# Fitting a minibinder to a sigma-70 region 4 protein

A lone tryptophan sits midway along the mostly helical binding site on Sigma-70 region 4 type 2, from Cellulosilyticum. An 86-residue minibinder lays two helices along this target. All structures and binding effects here are computational predictions, not experimental measurements.

Target: MTIKQKLQRYANLLDQARELEYRIAEIKEHMTSVSSTNFDNMPICHGNNDKLTEALCKLKDLRDKYIELWGKVAEEELEVIDMISKLDYQEQKLIRLHYIDCKPLEEISCILGYTYRHTSRIYKRIYEKLEKMS

Starting binder: SEKEEKIRKLILEIEEQIMEAHKIKLFYIKARKYFKRKFEKSGSSEEAAEVLNKELKEVVKYVVDLFNELRESAKEVDKRMEKVLQ

Co-folded model of the target and the binder:
Amino acid sequence: MTIKQKLQRYANLLDQARELEYRIAEIKEHMTSVSSTNFDNMPICHGNNDKLTEALCKLKDLRDKYIELWGKVAEEELEVIDMISKLDYQEQKLIRLHYIDCKPLEEISCILGYTYRHTSRIYKRIYEKLEKMS
Amino acid sequence: SEKEEKIRKLILEIEEQIMEAHKIKLFYIKARKYFKRKFEKSGSSEEAAEVLNKELKEVVKYVVDLFNELRESAKEVDKRMEKVLQ
Repeated sequence: MTIKQKLQRYANLLDQARELEYRIAEIKEHMTSVSSTNFDNMPICHGNNDKLTEALCKLKDLRDKYIELWGKVAEEELEVIDMISKLDYQEQKLIRLHYIDCKPLEEISCILGYTYRHTSRIYKRIYEKLEKMS
Repeated sequence: SEKEEKIRKLILEIEEQIMEAHKIKLFYIKARKYFKRKFEKSGSSEEAAEVLNKELKEVVKYVVDLFNELRESAKEVDKRMEKVLQ
């Protein structure tokens, strides 16, 4: 996996993790708006397909996805920090805007006060440096 | 029933683990925002950036450790869940 592919994977993981937040908000509202024993209103089903067991499995799956995605985002950021720390400060600002904040180079030029040509030249230089480090 | 009561307890434990993971994530996001602001203010000093990267790395390592601890706690709950659902 190339350095560029690792950075893109990190950005994609961060997007996936952020998209889980609205599902967590539903659980948060449930826990704050009703007591934890309010499950007394859940219907009791017979057999292995009851609603209670289904709810348990769905919560387990959501917990596992949430921990996995955010844990992996944090783990991969350690690699990103190591790669980025070897760049000069100007390069670090650009690469964070591009891969973490998901900004296109055109927008980054406006943010940093550079011409697009200058931004593109810095970006190419970053890519060359990162390839030498792999 | 006793089985249903055990399942309700597991639901509550898993909901608490989700909320704990959410608290860890909120701490992590707040830390990232703090360091982002510091990087923007450090100017062009490579020495200042090196210190900030080292400090950020320590915070991220701590976050990784917190998620690993929660992952182990999740395994323990899952073992009890398997016994209840046999």

Each step makes substitutions in the template, the best binder so far.

## Step 1: Glu4Lys, Glu15Gln, Met19Arg, Ser42Ala

What does a more positive first helix do? Predicted affinity is about the same. Gln15 loses the hydrogen bond to target His30, Arg19 leaves target Lys28 and Met31, and Ala42 gives up a hydrogen bond to target Tyr89. These contacts appear dispensable, and the starting binder remains the template.

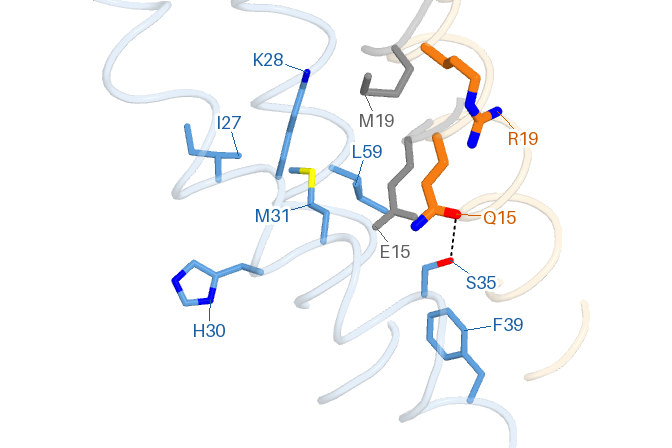
Glu15Gln and Met19Arg, with old side chains gray and new ones orange, near target Lys28, His30 and Met31 in blue. Throughout, dashed lines are the polar contacts of just the one model drawn; only those that persist from model to model count as bonds in the text.

## Step 2: Ala21Val, Lys36Arg, Leu56Phe

How do three larger side chains fare? They tie with the template in silico. Val21 adds target Ile67, Phe56 on the second helix adds target Glu77, and Arg36 keeps the salt bridge to target Asp101. Binder Val60 loses its own contact with that glutamate, so packing may simply be redistributed.

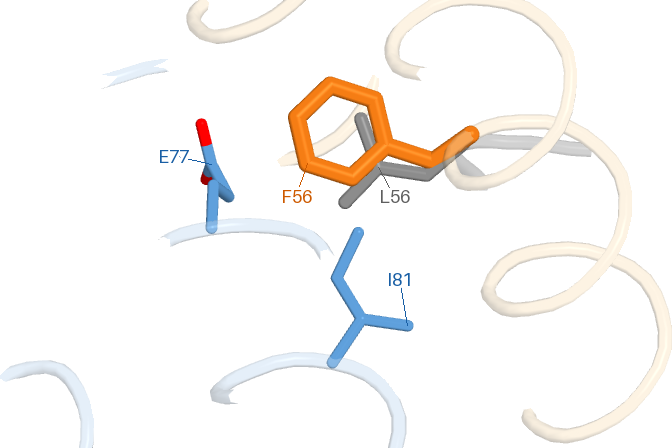
Leu56Phe beside target Glu77 and Ile81.

## Step 3: Glu4Arg, Phe39Leu, Ser42Glu

What follows from changing both ends of the first helix? Computed binding hardly moves. Arg4 gains a hydrogen bond to the backbone of target Cys45, perhaps offsetting the one Glu42 loses to target Tyr89. Leu39 preserves the phenylalanine's contacts.

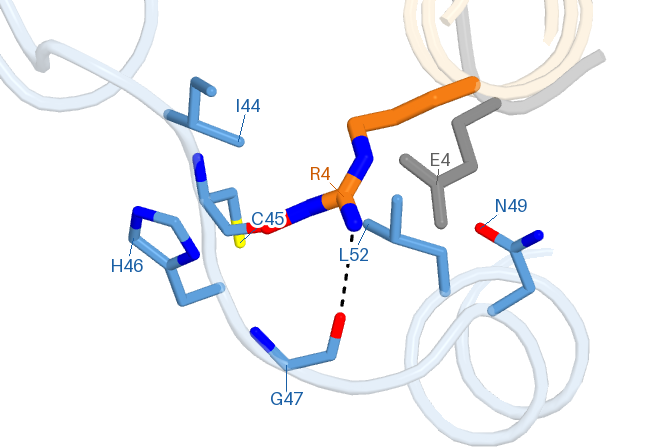
Glu4Arg near target Cys45 and Leu52.

## Step 4: Leu12Ile, Glu15Gln, Glu46Ala

Does removing an acid from each helix matter? The set is expected neither to help nor to hurt. Gln15 trades target His30 for target Phe39, while position 12 has no lasting contact. Ala46 removes a negative charge beside target Asp88, suggesting that this repulsion costs little.

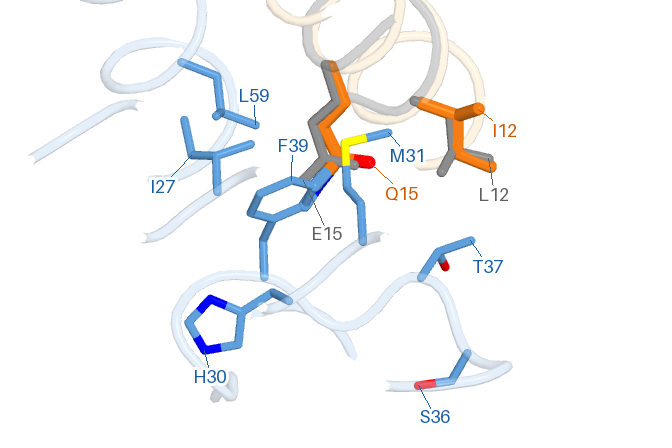
Glu15Gln and Leu12Ile with target His30, Met31 and Phe39.

## Step 5: Leu12Gln, Ile18Met, Ile29Leu, Met81Gln

What happens when four hydrophobic residues are replaced? Predicted affinity stays level. Met18 shifts from target Ile27 to Leu62, and Leu29 still meets the tryptophan, target Trp70. Late in the second helix, polar Gln81 retains only target Leu56, a loss of packing with no evident cost.

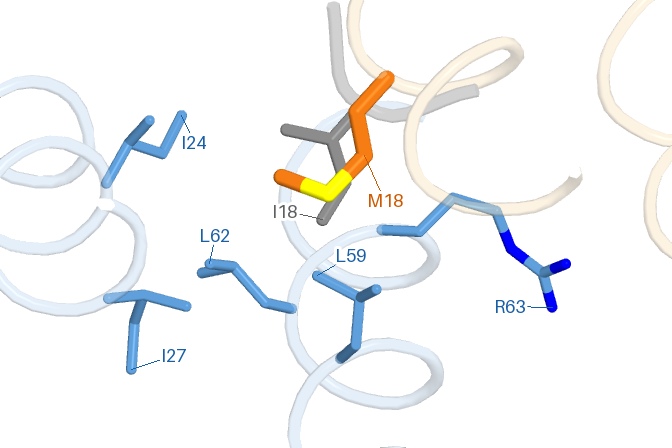
Ile18Met among target Ile27, Leu62 and Arg63.

## Step 6: Met19Pro, Leu56Met, Phe67Ala, Arg71Pro

How does the binder respond to these changes within its helices? It underperforms by a wide margin in silico. Pro19 loses target Lys28 and Met31, and Ala67 lacks the ring that rested against target Trp70. A proline in each helix probably disrupts backbone hydrogen bonding, though that cannot be separated from the lost packing.

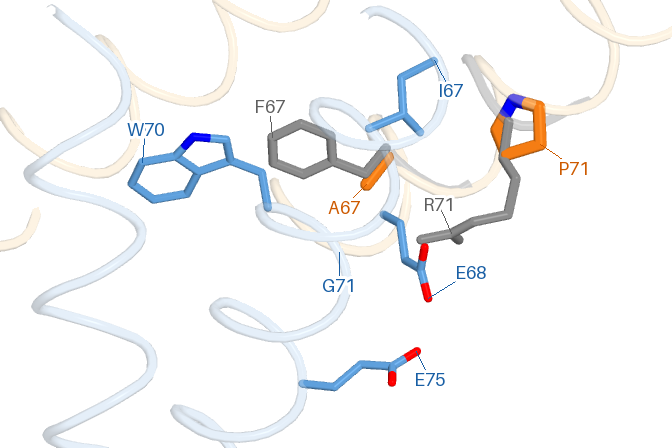
Phe67Ala and Arg71Pro facing target Ile67, Trp70 and Gly71.

## Step 7: Leu12Ile, Glu46Asp, Lys57Gln, Phe67Tyr

What does this set, mostly on the second helix, do? Modelled binding is essentially unchanged. Tyr67 keeps a ring against target Trp70 and Gly71, where the absent glycine side chain leaves room. Gln57 loses the salt bridge to target Asp82, while Asp46 gains a possibly compensating hydrogen bond to the backbone of target Tyr89.

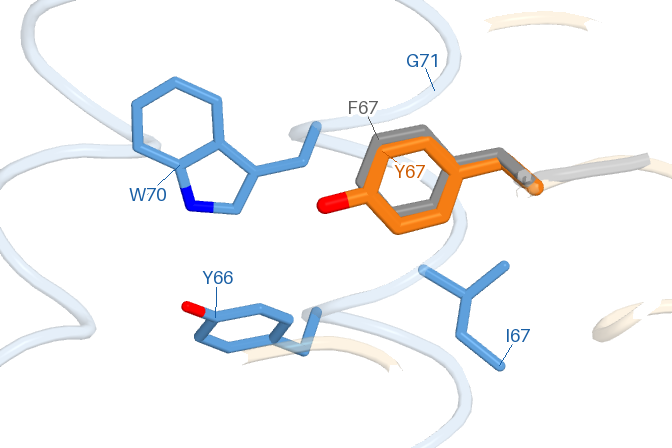
Phe67Tyr beside target Ile67, Trp70 and Gly71.

## Step 8: Glu16Ala, Arg32Gln, Val64Tyr

How do two fewer charges and an extra ring compare? They match the template in silico. Binder Arg32, late in the first helix, contacts target Tyr10 and Leu14 and forms a salt bridge with target Glu77. Gln32 makes only a hydrogen bond to that glutamate, which may suffice. Tyr64 trades target Ala74 for Gly71.

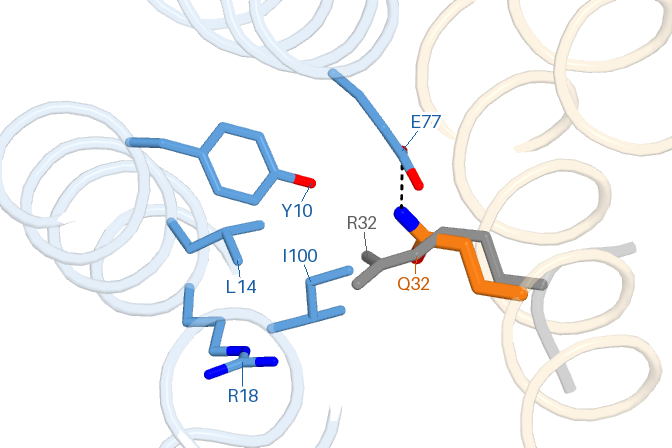
Arg32Gln near target Tyr10, Leu14 and Glu77.

## Step 9: Met19Arg, Leu56Tyr, Asp78Asn

What comes of adding a base and a hydroxyl while removing an acid? Predicted affinity holds steady. Arg19 again disengages, and Tyr56 hydrogen-bonds to target Glu77. Asn78 turns the salt bridge with target Arg63 into a hydrogen bond but removes a like charge near target Asp64, plausibly an even trade.

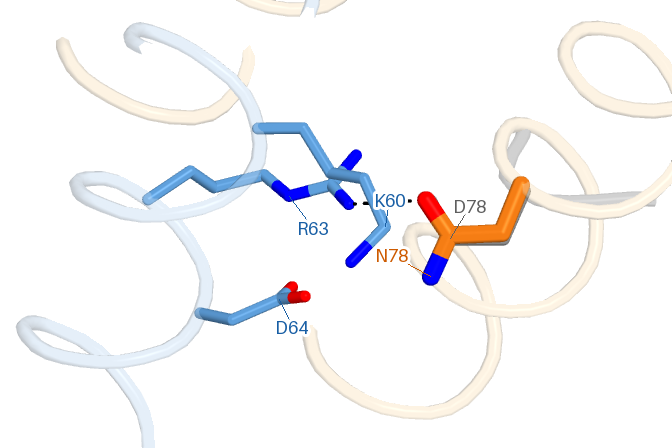
Asp78Asn with target Lys60, Arg63 and Asp64.

## Step 10: Leu12Phe, Lys61Glu, Leu85Met

Do a charge reversal and two hydrophobic swaps register? Little effect on binding is expected. Glu61 lies against target Leu78 as lysine did, suggesting that charge is secondary there. Near the binder's end, Met85 keeps target Thr53 but loses target Leu56. Phe12 finds no stable partner.

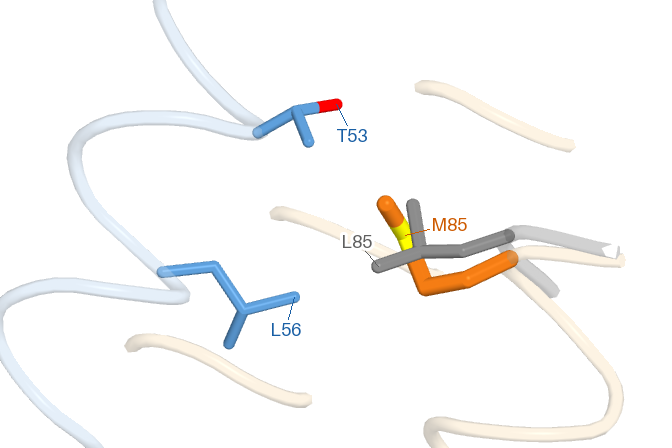
Leu85Met near target Thr53 and Leu56.

## Step 11: Glu15Ser, His22Trp, Leu70Asn

What if position 15 shrinks, 22 grows and 70 turns polar? The design outperforms the template in silico and replaces it. Midway along the first helix, Trp22 keeps target Ile24 and Tyr66 and adds target Lys28, whose long aliphatic stem suits a broad ring. Ser15 exchanges its old partners for target Phe39, and Asn70 still touches target Ile67. The larger ring is a plausible contributor, but no substitution is tested alone.

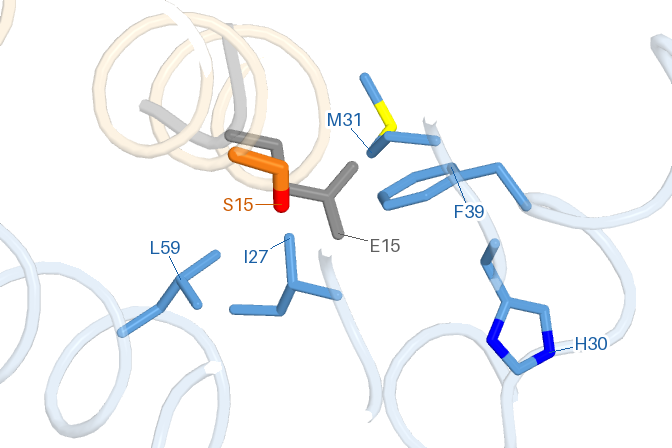
Glu15Ser with target His30, Met31, Phe39 and Leu59.

## Step 12: Ile14Thr, Met19Arg, Tyr28Phe, Arg32Gln

How does the new template take these first-helix substitutions? Predicted affinity is lower. Phe28 keeps the tyrosine's packing but cannot hydrogen-bond to target Glu77, which also loses its salt bridge from position 32. Thr14 loses target Lys60, and Arg19 disengages. Since Arg19 and Gln32 are tolerated on the earlier template, suspicion falls more on positions 14 and 28, or on the combination.

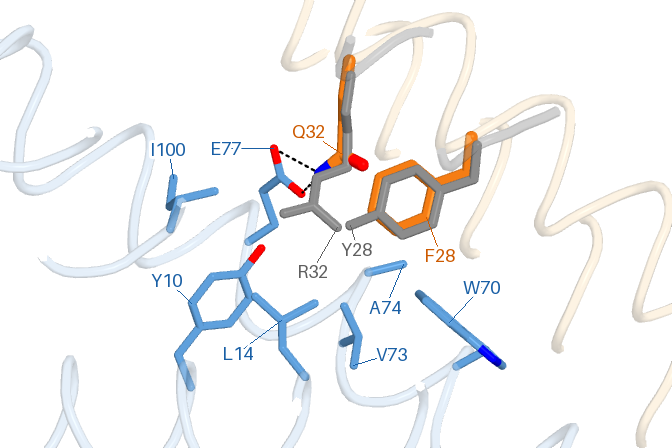
Tyr28Phe and Arg32Gln near target Trp70, Val73 and Glu77.

## Step 13: Arg32Lys, Ala74Arg, Asp78Thr

What does rearranging these charged residues do? The computed result is a draw. Lys32 preserves the salt bridge to target Glu77. On the second helix, Arg74 pairs with target Asp64 and Glu68, while Thr78 replaces the salt bridge to target Arg63 with a hydrogen bond. Gains and losses may cancel.

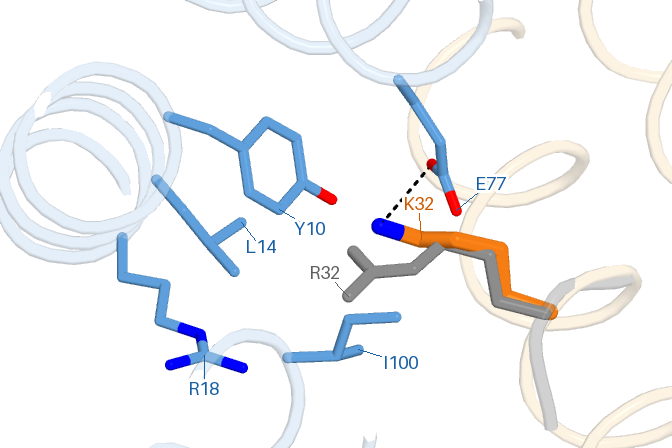
Arg32Lys near target Leu14, Arg18 and Glu77.

## Step 14: Ser15Ile, Gln17Glu, Gly43Tyr, Asn53Tyr

How do an acid and three bulkier residues fare? Together they are expected to hurt binding. On the second helix, Tyr53 forfeits the asparagine's hydrogen bonds to target Gln92 and Arg96. In the loop, Tyr43 loses the glycine's backbone hydrogen bond to target Tyr89. These losses may outweigh Glu17's new salt bridge to target Arg63 and Ile15's packing against target Met42 and Leu59.

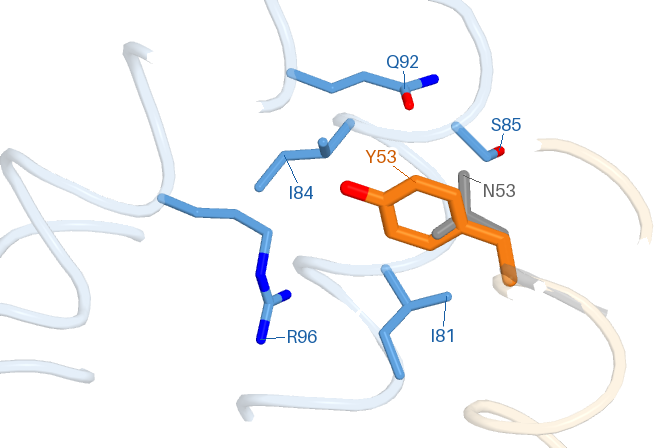
Asn53Tyr among target Ile84, Gln92 and Arg96.

## Step 15: Ser15Gln, Ile18Phe, Lys25Gln, Glu40Asp

What do two amides, a ring and a shorter acid bring to the first helix? Predicted affinity is higher, and all four enter the template. Phe18 keeps target Ile24, Leu62 and Arg63 and exchanges target Leu59 for Lys28, Met31 and Tyr66, apparently filling this patch more fully. Gln25 swaps a salt bridge with target Glu21 for a hydrogen bond to target Tyr66. Gln15 reaches target Met42 and Leu59, and Asp40 makes a backbone hydrogen bond to target Tyr89. The credit belongs to the set.

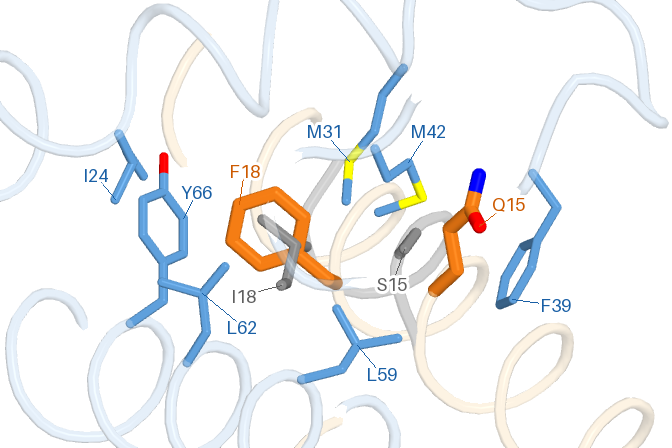
Ile18Phe and Ser15Gln with target Ile24, Met31, Met42, Leu59 and Tyr66.

## Step 16: Gln15Val, Tyr28Asn, Arg32Lys, Val60Arg

What if positions 28 and 60 become more polar in this set? Predicted affinity is far lower. Short Asn28 abandons target Trp70, Val73 and Ala74 and only grazes target Glu77. Lys32 and Arg60 both form salt bridges with that glutamate, but charge pairing seems a poor replacement for the ring. Val15's move to target Met31 and Phe39 may also matter.

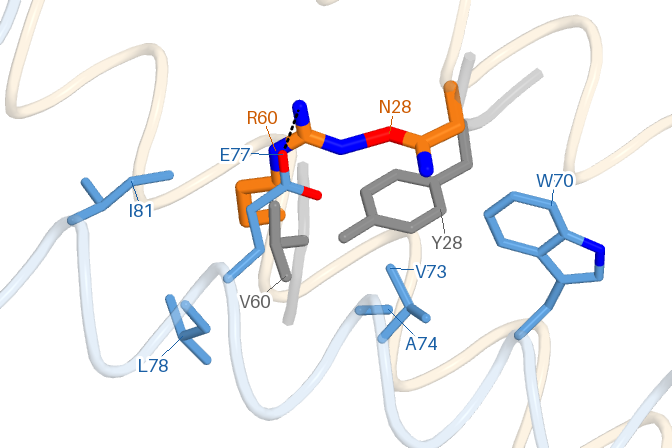
Val60Arg and Tyr28Asn facing target Trp70, Ala74, Glu77 and Leu78.

## Step 17: Gln15Ala, Tyr28Arg, Met81Phe, Leu85Tyr

What if the first helix loses a ring and the second gains two? The design underperforms in silico. Arg28 touches target Trp70 and pairs with target Glu77, but leaves target Val73 and Ala74, again implicating lost hydrophobic packing. Ala15 scarcely reaches the target, Phe81 keeps the methionine's partners, and Tyr85 trades target Thr53 and Leu56 for Cys57, so the cause may be shared.

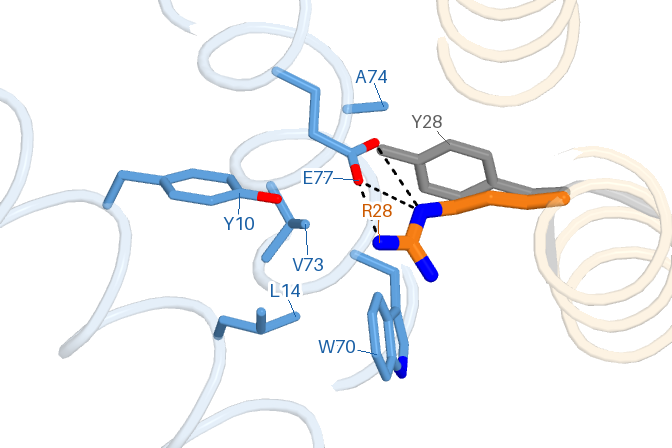
Tyr28Arg beside target Trp70, Val73, Ala74 and Glu77.

## What this target wants

The best design comes from step 15 and far outperforms the start in silico, with a confidently predicted interface. It carries Glu15Gln, Ile18Phe, His22Trp, Lys25Gln, Glu40Asp and Leu70Asn.

Final binder: SEKEEKIRKLILEIQEQFMEAWKIQLFYIKARKYFKRKFDKSGSSEEAAEVLNKELKEVVKYVVDLFNENRESAKEVDKRMEKVLQ

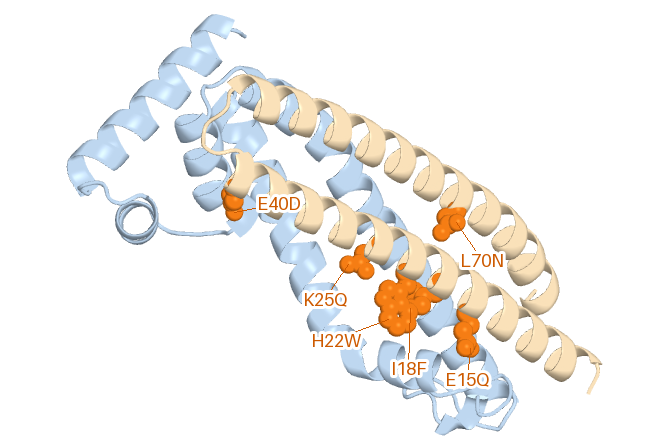
The final complex, with the target pale blue, the binder pale orange and side chains that differ from the start as orange spheres.

The predictions favor aromatic side chains along the binder's middle: Phe18 and Trp22 against target Lys28 and Tyr66, and Tyr28 and a ring at position 67 against target Trp70. Tyr28 also hydrogen-bonds to target Glu77, and every design replacing it underperforms in silico.

Around these rings, they favor a design with Ile14 against target Leu59, glutamines at 15 and 25, Gly43 in the loop, and Asn53 bonding to target Gln92 and Arg96. Binder positions 4, 12 and 46 tolerate variety, and position 32 accepts arginine, lysine or glutamine.

They argue against prolines within the helices and against trading aromatic packing for salt bridges. Because the substitutions come in groups, each positional preference remains an inference.